User: The target is L-fucose mutarotase from Protostomia: MGRLKGIPDALSPDILHLLAVTGHGDQIVLADMNFPTHSLCMGEGRPKEYRADGVSISTLLPAILQLMPLDWYHKWQMAVMEMTPEDQKKSGSNLAPVVEIYRDVANKCEGVTDKSVIIQPIERFAFYEYCKSTFAIIQTGDTTPYANVILTRGVC

The starting minibinder is: SERLRELMEQVLDLIEKTFKGNPKKEREHRREVFDDYFDAKNDEELEKVLLRHRAKYEKAYAKVQ

This is the structural model for those sequences.
């Protein structure tokens, strides 16, 4: 793809098209390498499957949020997968450390200082089920455990 | 728990069957169920929420058969 002024290099033509066709309240999943993206996207009424092979979520997320607003009318702007009970016990938290990186990126991209994005934790089984009713899932090359994140598209 | 997982699956299946052919409404109803699911403070509240939704969608599904 030819380079464009003001467009992050991480955004393929297919992802740019995805961002352009989504509307207020549509949800997009950024999926880590362990996520069953193809299985969840198979069938009628399922999310559209996109690929960002070789791109990490830490690279893709700020690139997307440079262009796509988050939904402040929704109860939460992002949702993440909770760690298993076993991993929660080991870490002392229900959420993986990467989630705070997502919070910082999202707050910066949204330009907020007097409030923060709300990140909804979702148990693993419920997370998979919830993703079946999203607009699209972008399979990434991110190897970070528990890196999956759901974004709710807002308005400019 | 396995019982709560089974209840959730039953609710989501009823929604899928009830709104087959209308993916926008199916998504809306799934989101309503998940919103209540996430707000539940414990397994007892979650069971009550899921049983309420199951009853709602059992009635709704009966109307479209």
């Amino acid at each position: 793809m030819g380079r464009l002024k003001g467009i992050p290099d991480a955004l393929s033509p297919d992802i740019l098209h995805l961002l352009a066709v989504t509307g207020h309240g549509d949800q997009i999943v950024l999926a880590d390498m362990n996520f069953p993206t193809h299985s969840l996207c198979m069938g009628e009424g399922r999310p559209k499957e996109y690929r960002a092979d070789g791109v990490s979520i830490s690279t893709l997320l700020p690139a997307i949020l440079q262009l796509m607003p988050l939904d402040w009318y929704h109860k939460w702007q992002m949702a993440v997968m909770e760690m298993t009970p076993e991993d929660q016990k080991k870490s002392g938290s229900n959420l993986a450390p990467v989630v705070e990186i997502y919070r910082d990126v999202a707050n910066k991209c949204e330009g907020v200082t007097d409030k923060s994005v709300i990140i909804q934790p979702i148990e693993r089984f419920a997370f998979y089920e919830y993703c079946k009713s999203t607009f699209a899932i972008i399979q990434t090359g991110d190897t970070t455990p528990y890196a999956n994140v759901i974004l709710t598209r807002g308005v400019c | 728990s396995e019982r709560l997982r089974e209840l959730m699956e039953q609710v989501l299946d009823l929604i899928e069957k009830t709104f087959k052919g209308n993916p926008k409404k199916e998504r809306e109803h799934r989101r309503e169920v998940f919103d209540d699911y996430f707000d539940a403070k414990n397994d007892e509240e979650l069971e009550k929420v899921l049983l309420r939704h199951r009853a709602k969608y059992e009635k709704a599904y009966a109307k479209v058969q």

Reply: Nothing here is measured; every structure and outcome is a prediction.

User: The first mutant combines binder replacements R31Y and F38Y in helix 2. R31 hydrogen-bonds to target Q27 and the G25 backbone, while F38 rests against target Q120, I122 and Y130. Does this variant hold the target more tightly?

Reply: Seemingly not; its predicted grip loosens greatly. No reliable bound arrangement emerges, and neither replacement can be blamed alone. The start remains the baseline.

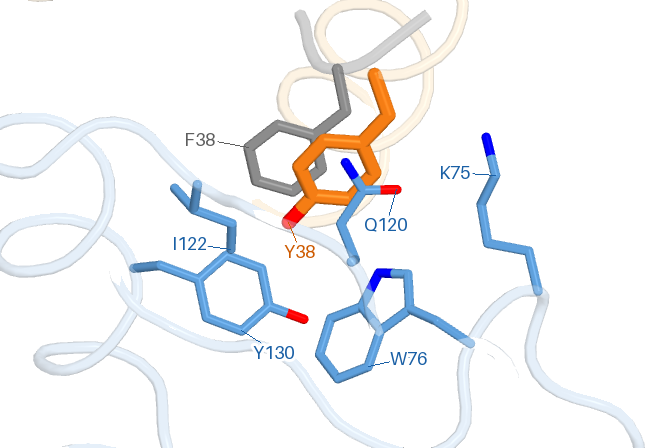
F38Y near target K75, W76, Q120, I122 and Y130, with the old side chain gray, the new orange and target residues blue. Only one of the repeated predictions is pictured each time, with dashes for its possible hydrogen bonds; the text follows the consensus of the predictions, so the two can differ.

User: Binder F34, also in helix 2, contacts target A126, E129 and Y130. What's the verdict on F34W?

Reply: Unfavorable: weaker predicted binding. Tryptophan keeps those partners, but binder L12, R27 and R30 lose contacts with target E129 or S133. The larger ring may displace its neighbors.

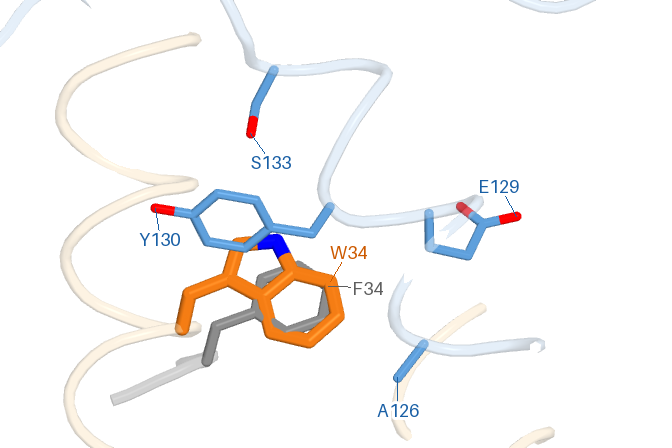
F34W beside target A126, E129, Y130 and S133.

User: In helix 1, binder M8 leans on target F125. Does M8L weaken the interaction?

Reply: No, the modelled interaction tightens. Leucine reaches target F125 and A126, probably fitting this hydrophobic patch more snugly, although binder R31 stops packing against target Q27. M8L joins the baseline.

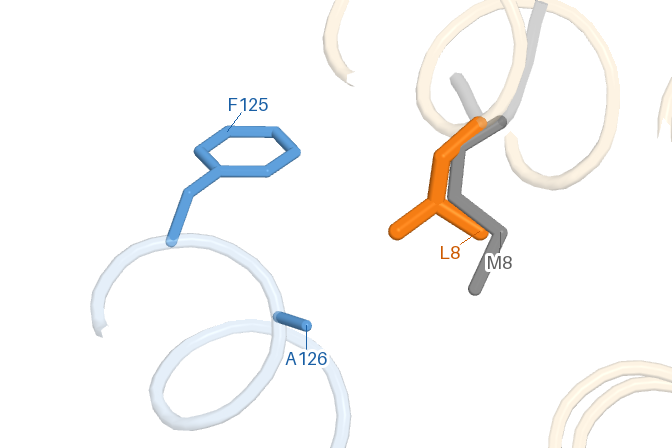
M8L with target F125 and A126.

User: Binder F34 now touches target E129 and Y130. Is F34Y likely to harm binding?

Reply: Yes, severe harm is predicted, with no dependable placement of the binder. The added hydroxyl may be costly to bury.

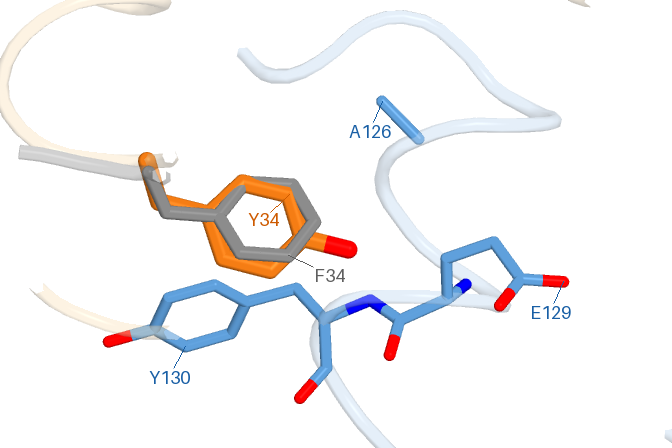
F34Y near target A126, E129 and Y130.

User: Binder R31 hydrogen-bonds to target Q27 and, like F34, touches target Y130. Does R31K with F34Y hold on more tightly?

Reply: Seemingly not; the computed grip loosens sharply, leaving no trustworthy complex. F34Y does that alone, so this says little about lysine.

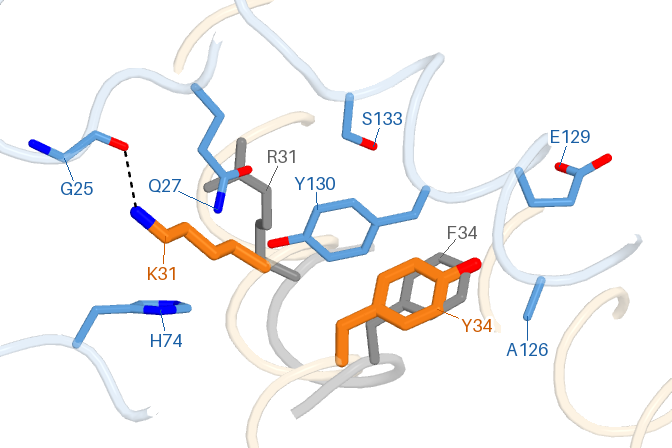
F34Y and R31K amid target G25, Q27, H74, A126, E129, Y130 and S133.

User: Binder E9, in helix 1, touches target F125, and F38 nestles among target W76, Q120, I122 and Y130. What's the verdict on E9L with F38W?

Reply: Unfavorable: much weaker predicted binding. L9 adds target E129 and W38 keeps the old partners. Despite some gains elsewhere, binder L8 loses target F125 and A126, and binder R30 loses its salt bridge to target E129, suggesting that the binder shifts.

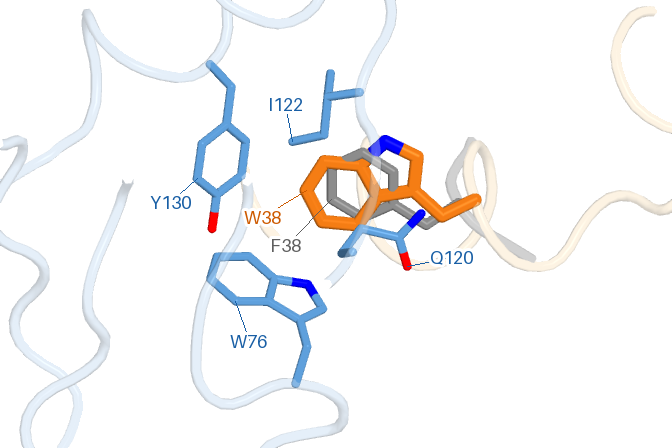
F38W among target W76, Q120, I122 and Y130.

User: Does F38W alone, in that same pocket, weaken the interaction?

Reply: Yes, the predicted interaction weakens greatly. W38 misses target W76, and binder L8 again loses its partners. The bulkier ring apparently suffices to unseat that part of helix 1.

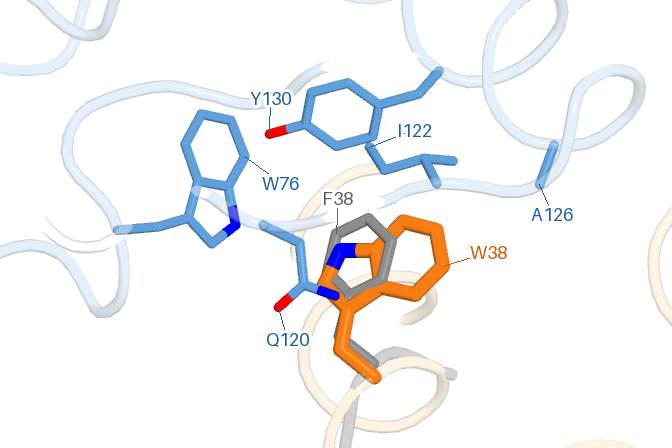
F38W with target W76, Q120, I122, A126 and Y130.

User: Is F38Y alone, adding just a hydroxyl in that pocket, likely to be harmful?

Reply: Yes, it is predicted to be very harmful, even without R31Y. No convincing complex forms, perhaps because the pocket cannot accommodate a polar ring tip.

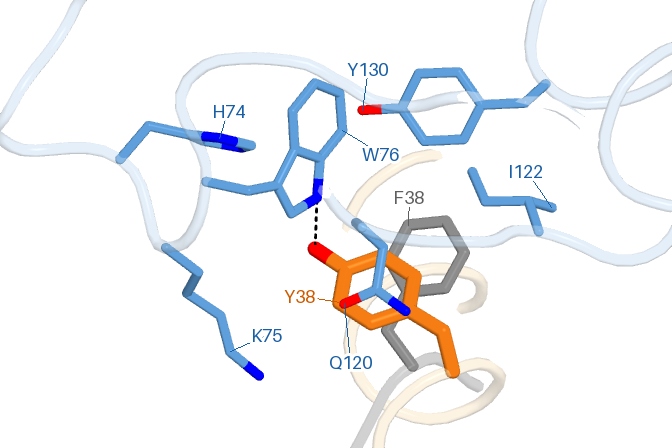
F38Y near target H74, K75, W76, Q120, I122 and Y130.

User: F38S removes the ring from the pocket altogether. Does this mutant hold on more tightly?

Reply: Seemingly not; its modelled grip is far looser. Serine only grazes target Q120, P121 and I122, presumably leaving the hydrophobic space unfilled.

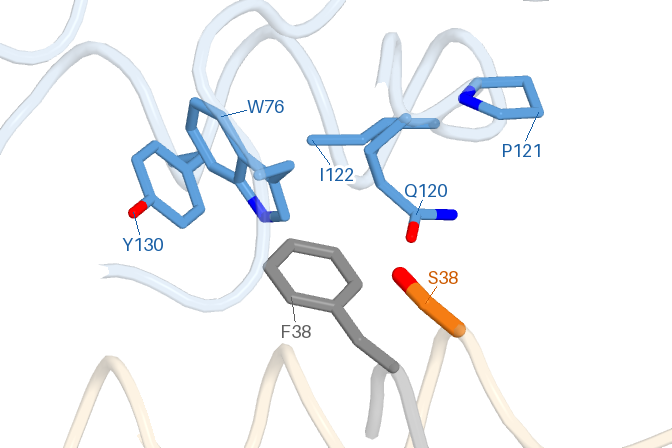
F38S beside target W76, Q120, P121, I122 and Y130.

User: What's the verdict on F34I, replacing the binder ring that lies against target E129 and Y130?

Reply: Unfavorable: far weaker computed binding, with the binder's position uncertain. Hydrophobicity alone seems insufficient, as branched isoleucine cannot reproduce a flat ring.

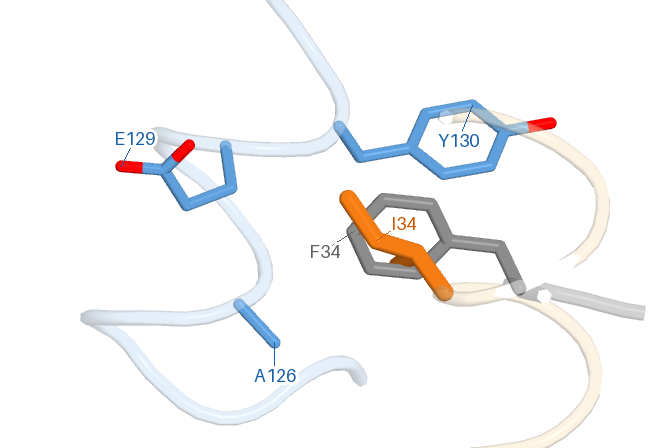
F34I with target A126, E129 and Y130.

User: F34M replaces that same ring, and D39W replaces a helix 2 aspartate salt-bridged to target K75. Does the pair weaken the interaction?

Reply: Yes, drastically in the prediction, which offers no reliable contacts. Losing the ring, losing the charge or adding bulk could each contribute.

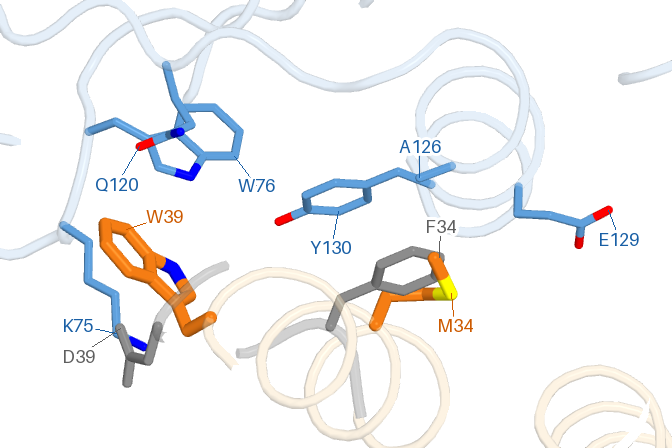
F34M and D39W near target K75, W76, Q120, A126, E129 and Y130.

User: Binder R31 contacts target Q27 and Y130, and F38 fills the pocket by target W76 and I122. Is R31M with F38N likely to be harmful?

Reply: Yes, a large loss of binding is expected. M31 lies against target Y130 and S133, while N38 retains only target Q120. The emptied pocket is a plausible cause, though the replacements are not separated.

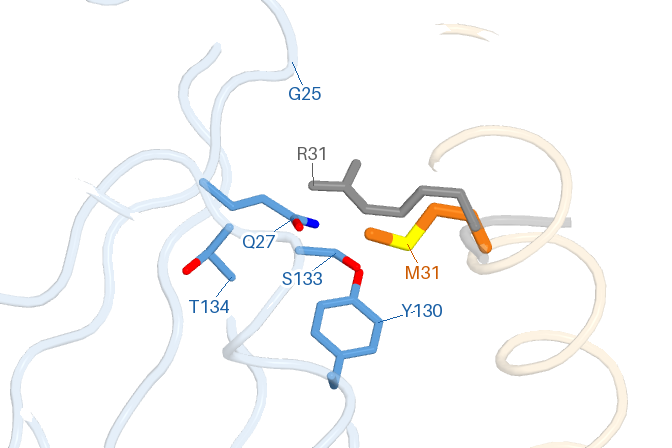
R31M among target G25, Q27, Y130, S133 and T134.

User: F34R puts a positive charge where the binder's ring meets target E129 and Y130. Does it hold on more tightly?

Reply: Seemingly not; the predicted grip loosens greatly, and no credible arrangement appears. Any attraction to target E129 apparently cannot repay the lost ring packing.

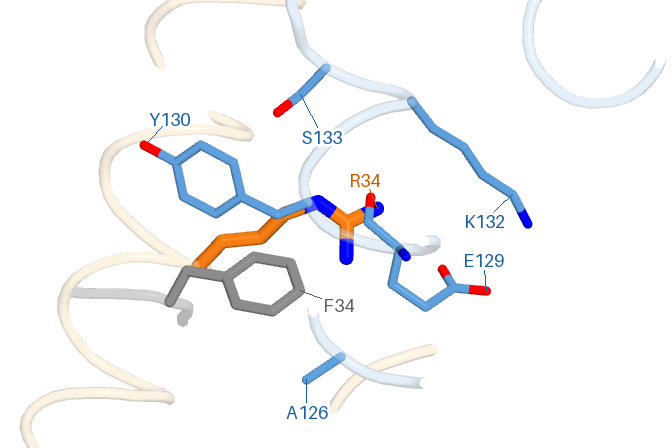
F34R beside target A126, E129, Y130, K132 and S133.

User: Binder R27, in helix 2, only brushes target G45 and S133. What's the verdict on R27K?

Reply: Favorable: stronger predicted binding. Lysine settles against target S133, and binder R5 gains a salt bridge to target E123. A smaller side chain may fit more easily here. R27K joins M8L in the baseline.

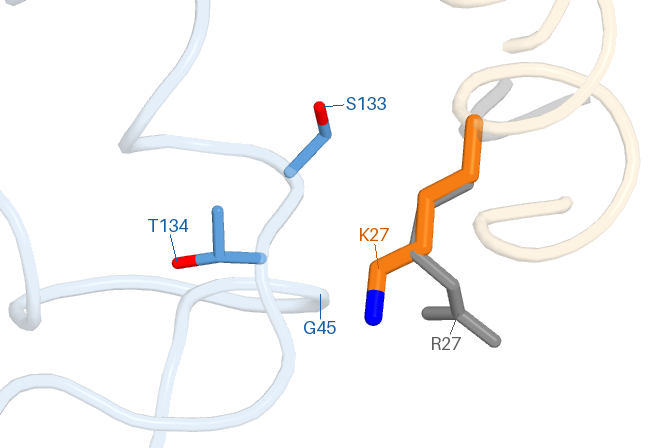
R27K with target G45, S133 and T134.

User: Binder R30, in helix 2, forms a salt bridge with target E129 and hydrogen-bonds to its backbone. Does R30H weaken the interaction?

Reply: Yes, the modelled interaction weakens. Histidine keeps the backbone bond, touches target Y130 and hydrogen-bonds to target S133, but the salt bridge disappears and binder F34 loses target A126. The charge pairing probably outweighs the new contacts.

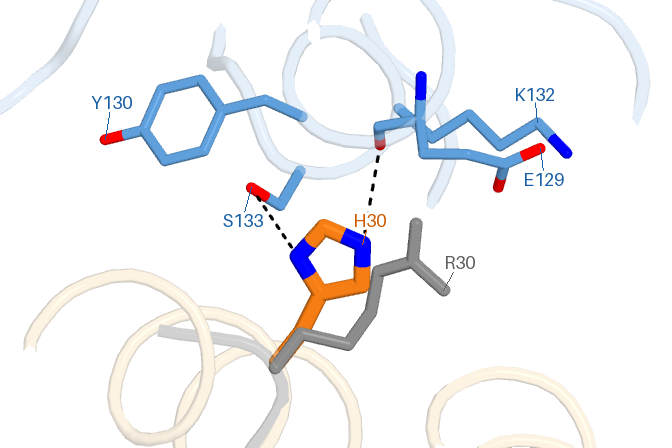
R30H near target E129, Y130, K132 and S133.

User: Binder E9 touches target F125, while R31 now only skims target G25, Q27 and S133. Is E9S with R31L likely to be harmful?

Reply: No, it is predicted to be beneficial. S9 keeps target F125, L31 rests on target Y130, and binder D35 gains a salt bridge to target K75. Leucine against an aromatic ring may help, but neither replacement can be credited alone. Both enter the baseline.

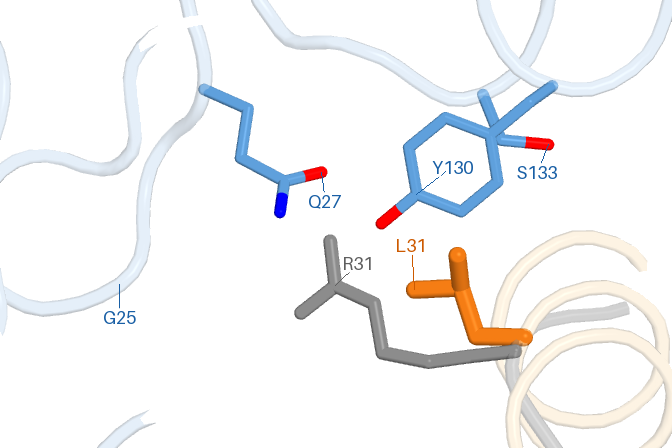
R31L among target G25, Q27, Y130 and S133.

User: Binder K27 now touches target S133 and hydrogen-bonds to its backbone. Does the K27I mutant hold on more tightly?

Reply: Seemingly not; its computed grip stays similar. Isoleucine contacts target G45 instead, perhaps offsetting the lost bond. The baseline keeps K27.

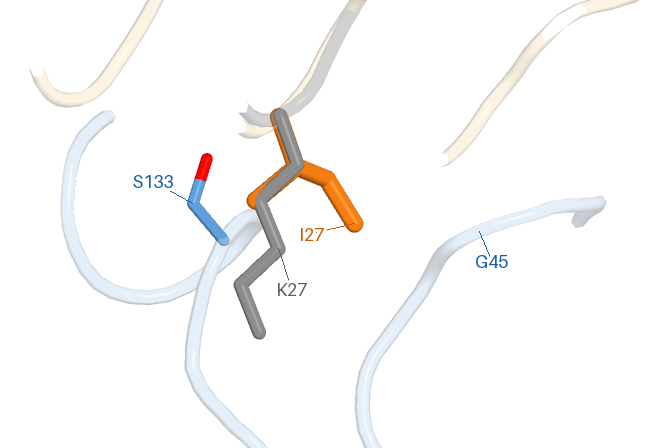
K27I beside target G45 and S133.

User: Binder L8 sits against target F125 and A126. What's the verdict on L8I?

Reply: Unfavorable: weaker predicted binding. Isoleucine touches only target F125, as methionine did, suggesting that leucine's shape is what reaches target A126.

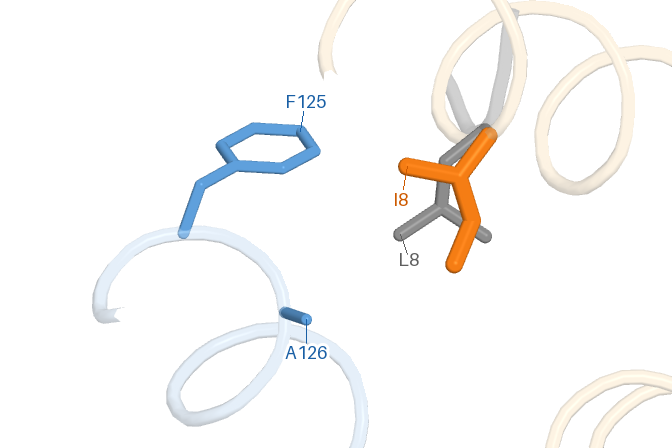
L8I with target F125 and A126.

User: Which design comes out best, and what does this target want from a binder?

Reply: The best carries M8L, E9S, R27K and R31L, and is predicted to bind far better than the start: SERLRELLSQVLDLIEKTFKGNPKKEKEHRLEVFDDYFDAKNDEELEKVLLRHRAKYEKAYAKVQ

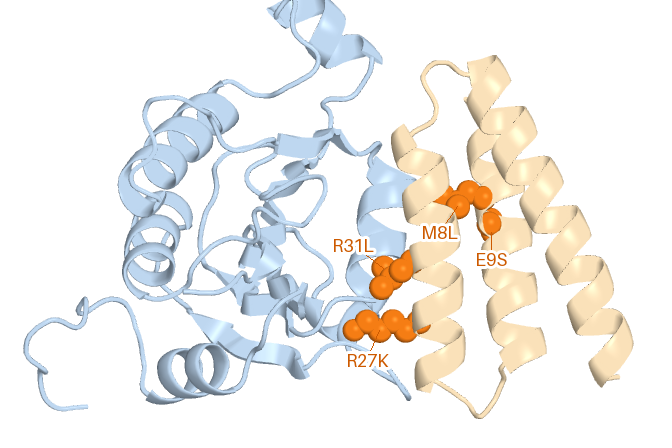
The whole final complex, with the target pale blue, the binder pale orange and side chains that differ from the start as orange spheres.

Above all, the predictions favor phenylalanine at binder positions 34 and 38. F34 lies across target A126, E129 and Y130, and F38 fits among target W76, Q120, I122 and Y130. They also favor leucine at position 8, against target F125 and A126, and arginine at 30, paired with target E129.

Around this core, binder S9 and L31 are favored as a pair, and position 27 accepts lysine or isoleucine. Binder D35 and D39 meet target K75, and binder R5 meets target E123, though no mutant isolates the value of these salt bridges.

The predictions argue against enlarging, shrinking or adding polarity to either phenylalanine, placing isoleucine at position 8, or trading the arginine at 30 for histidine.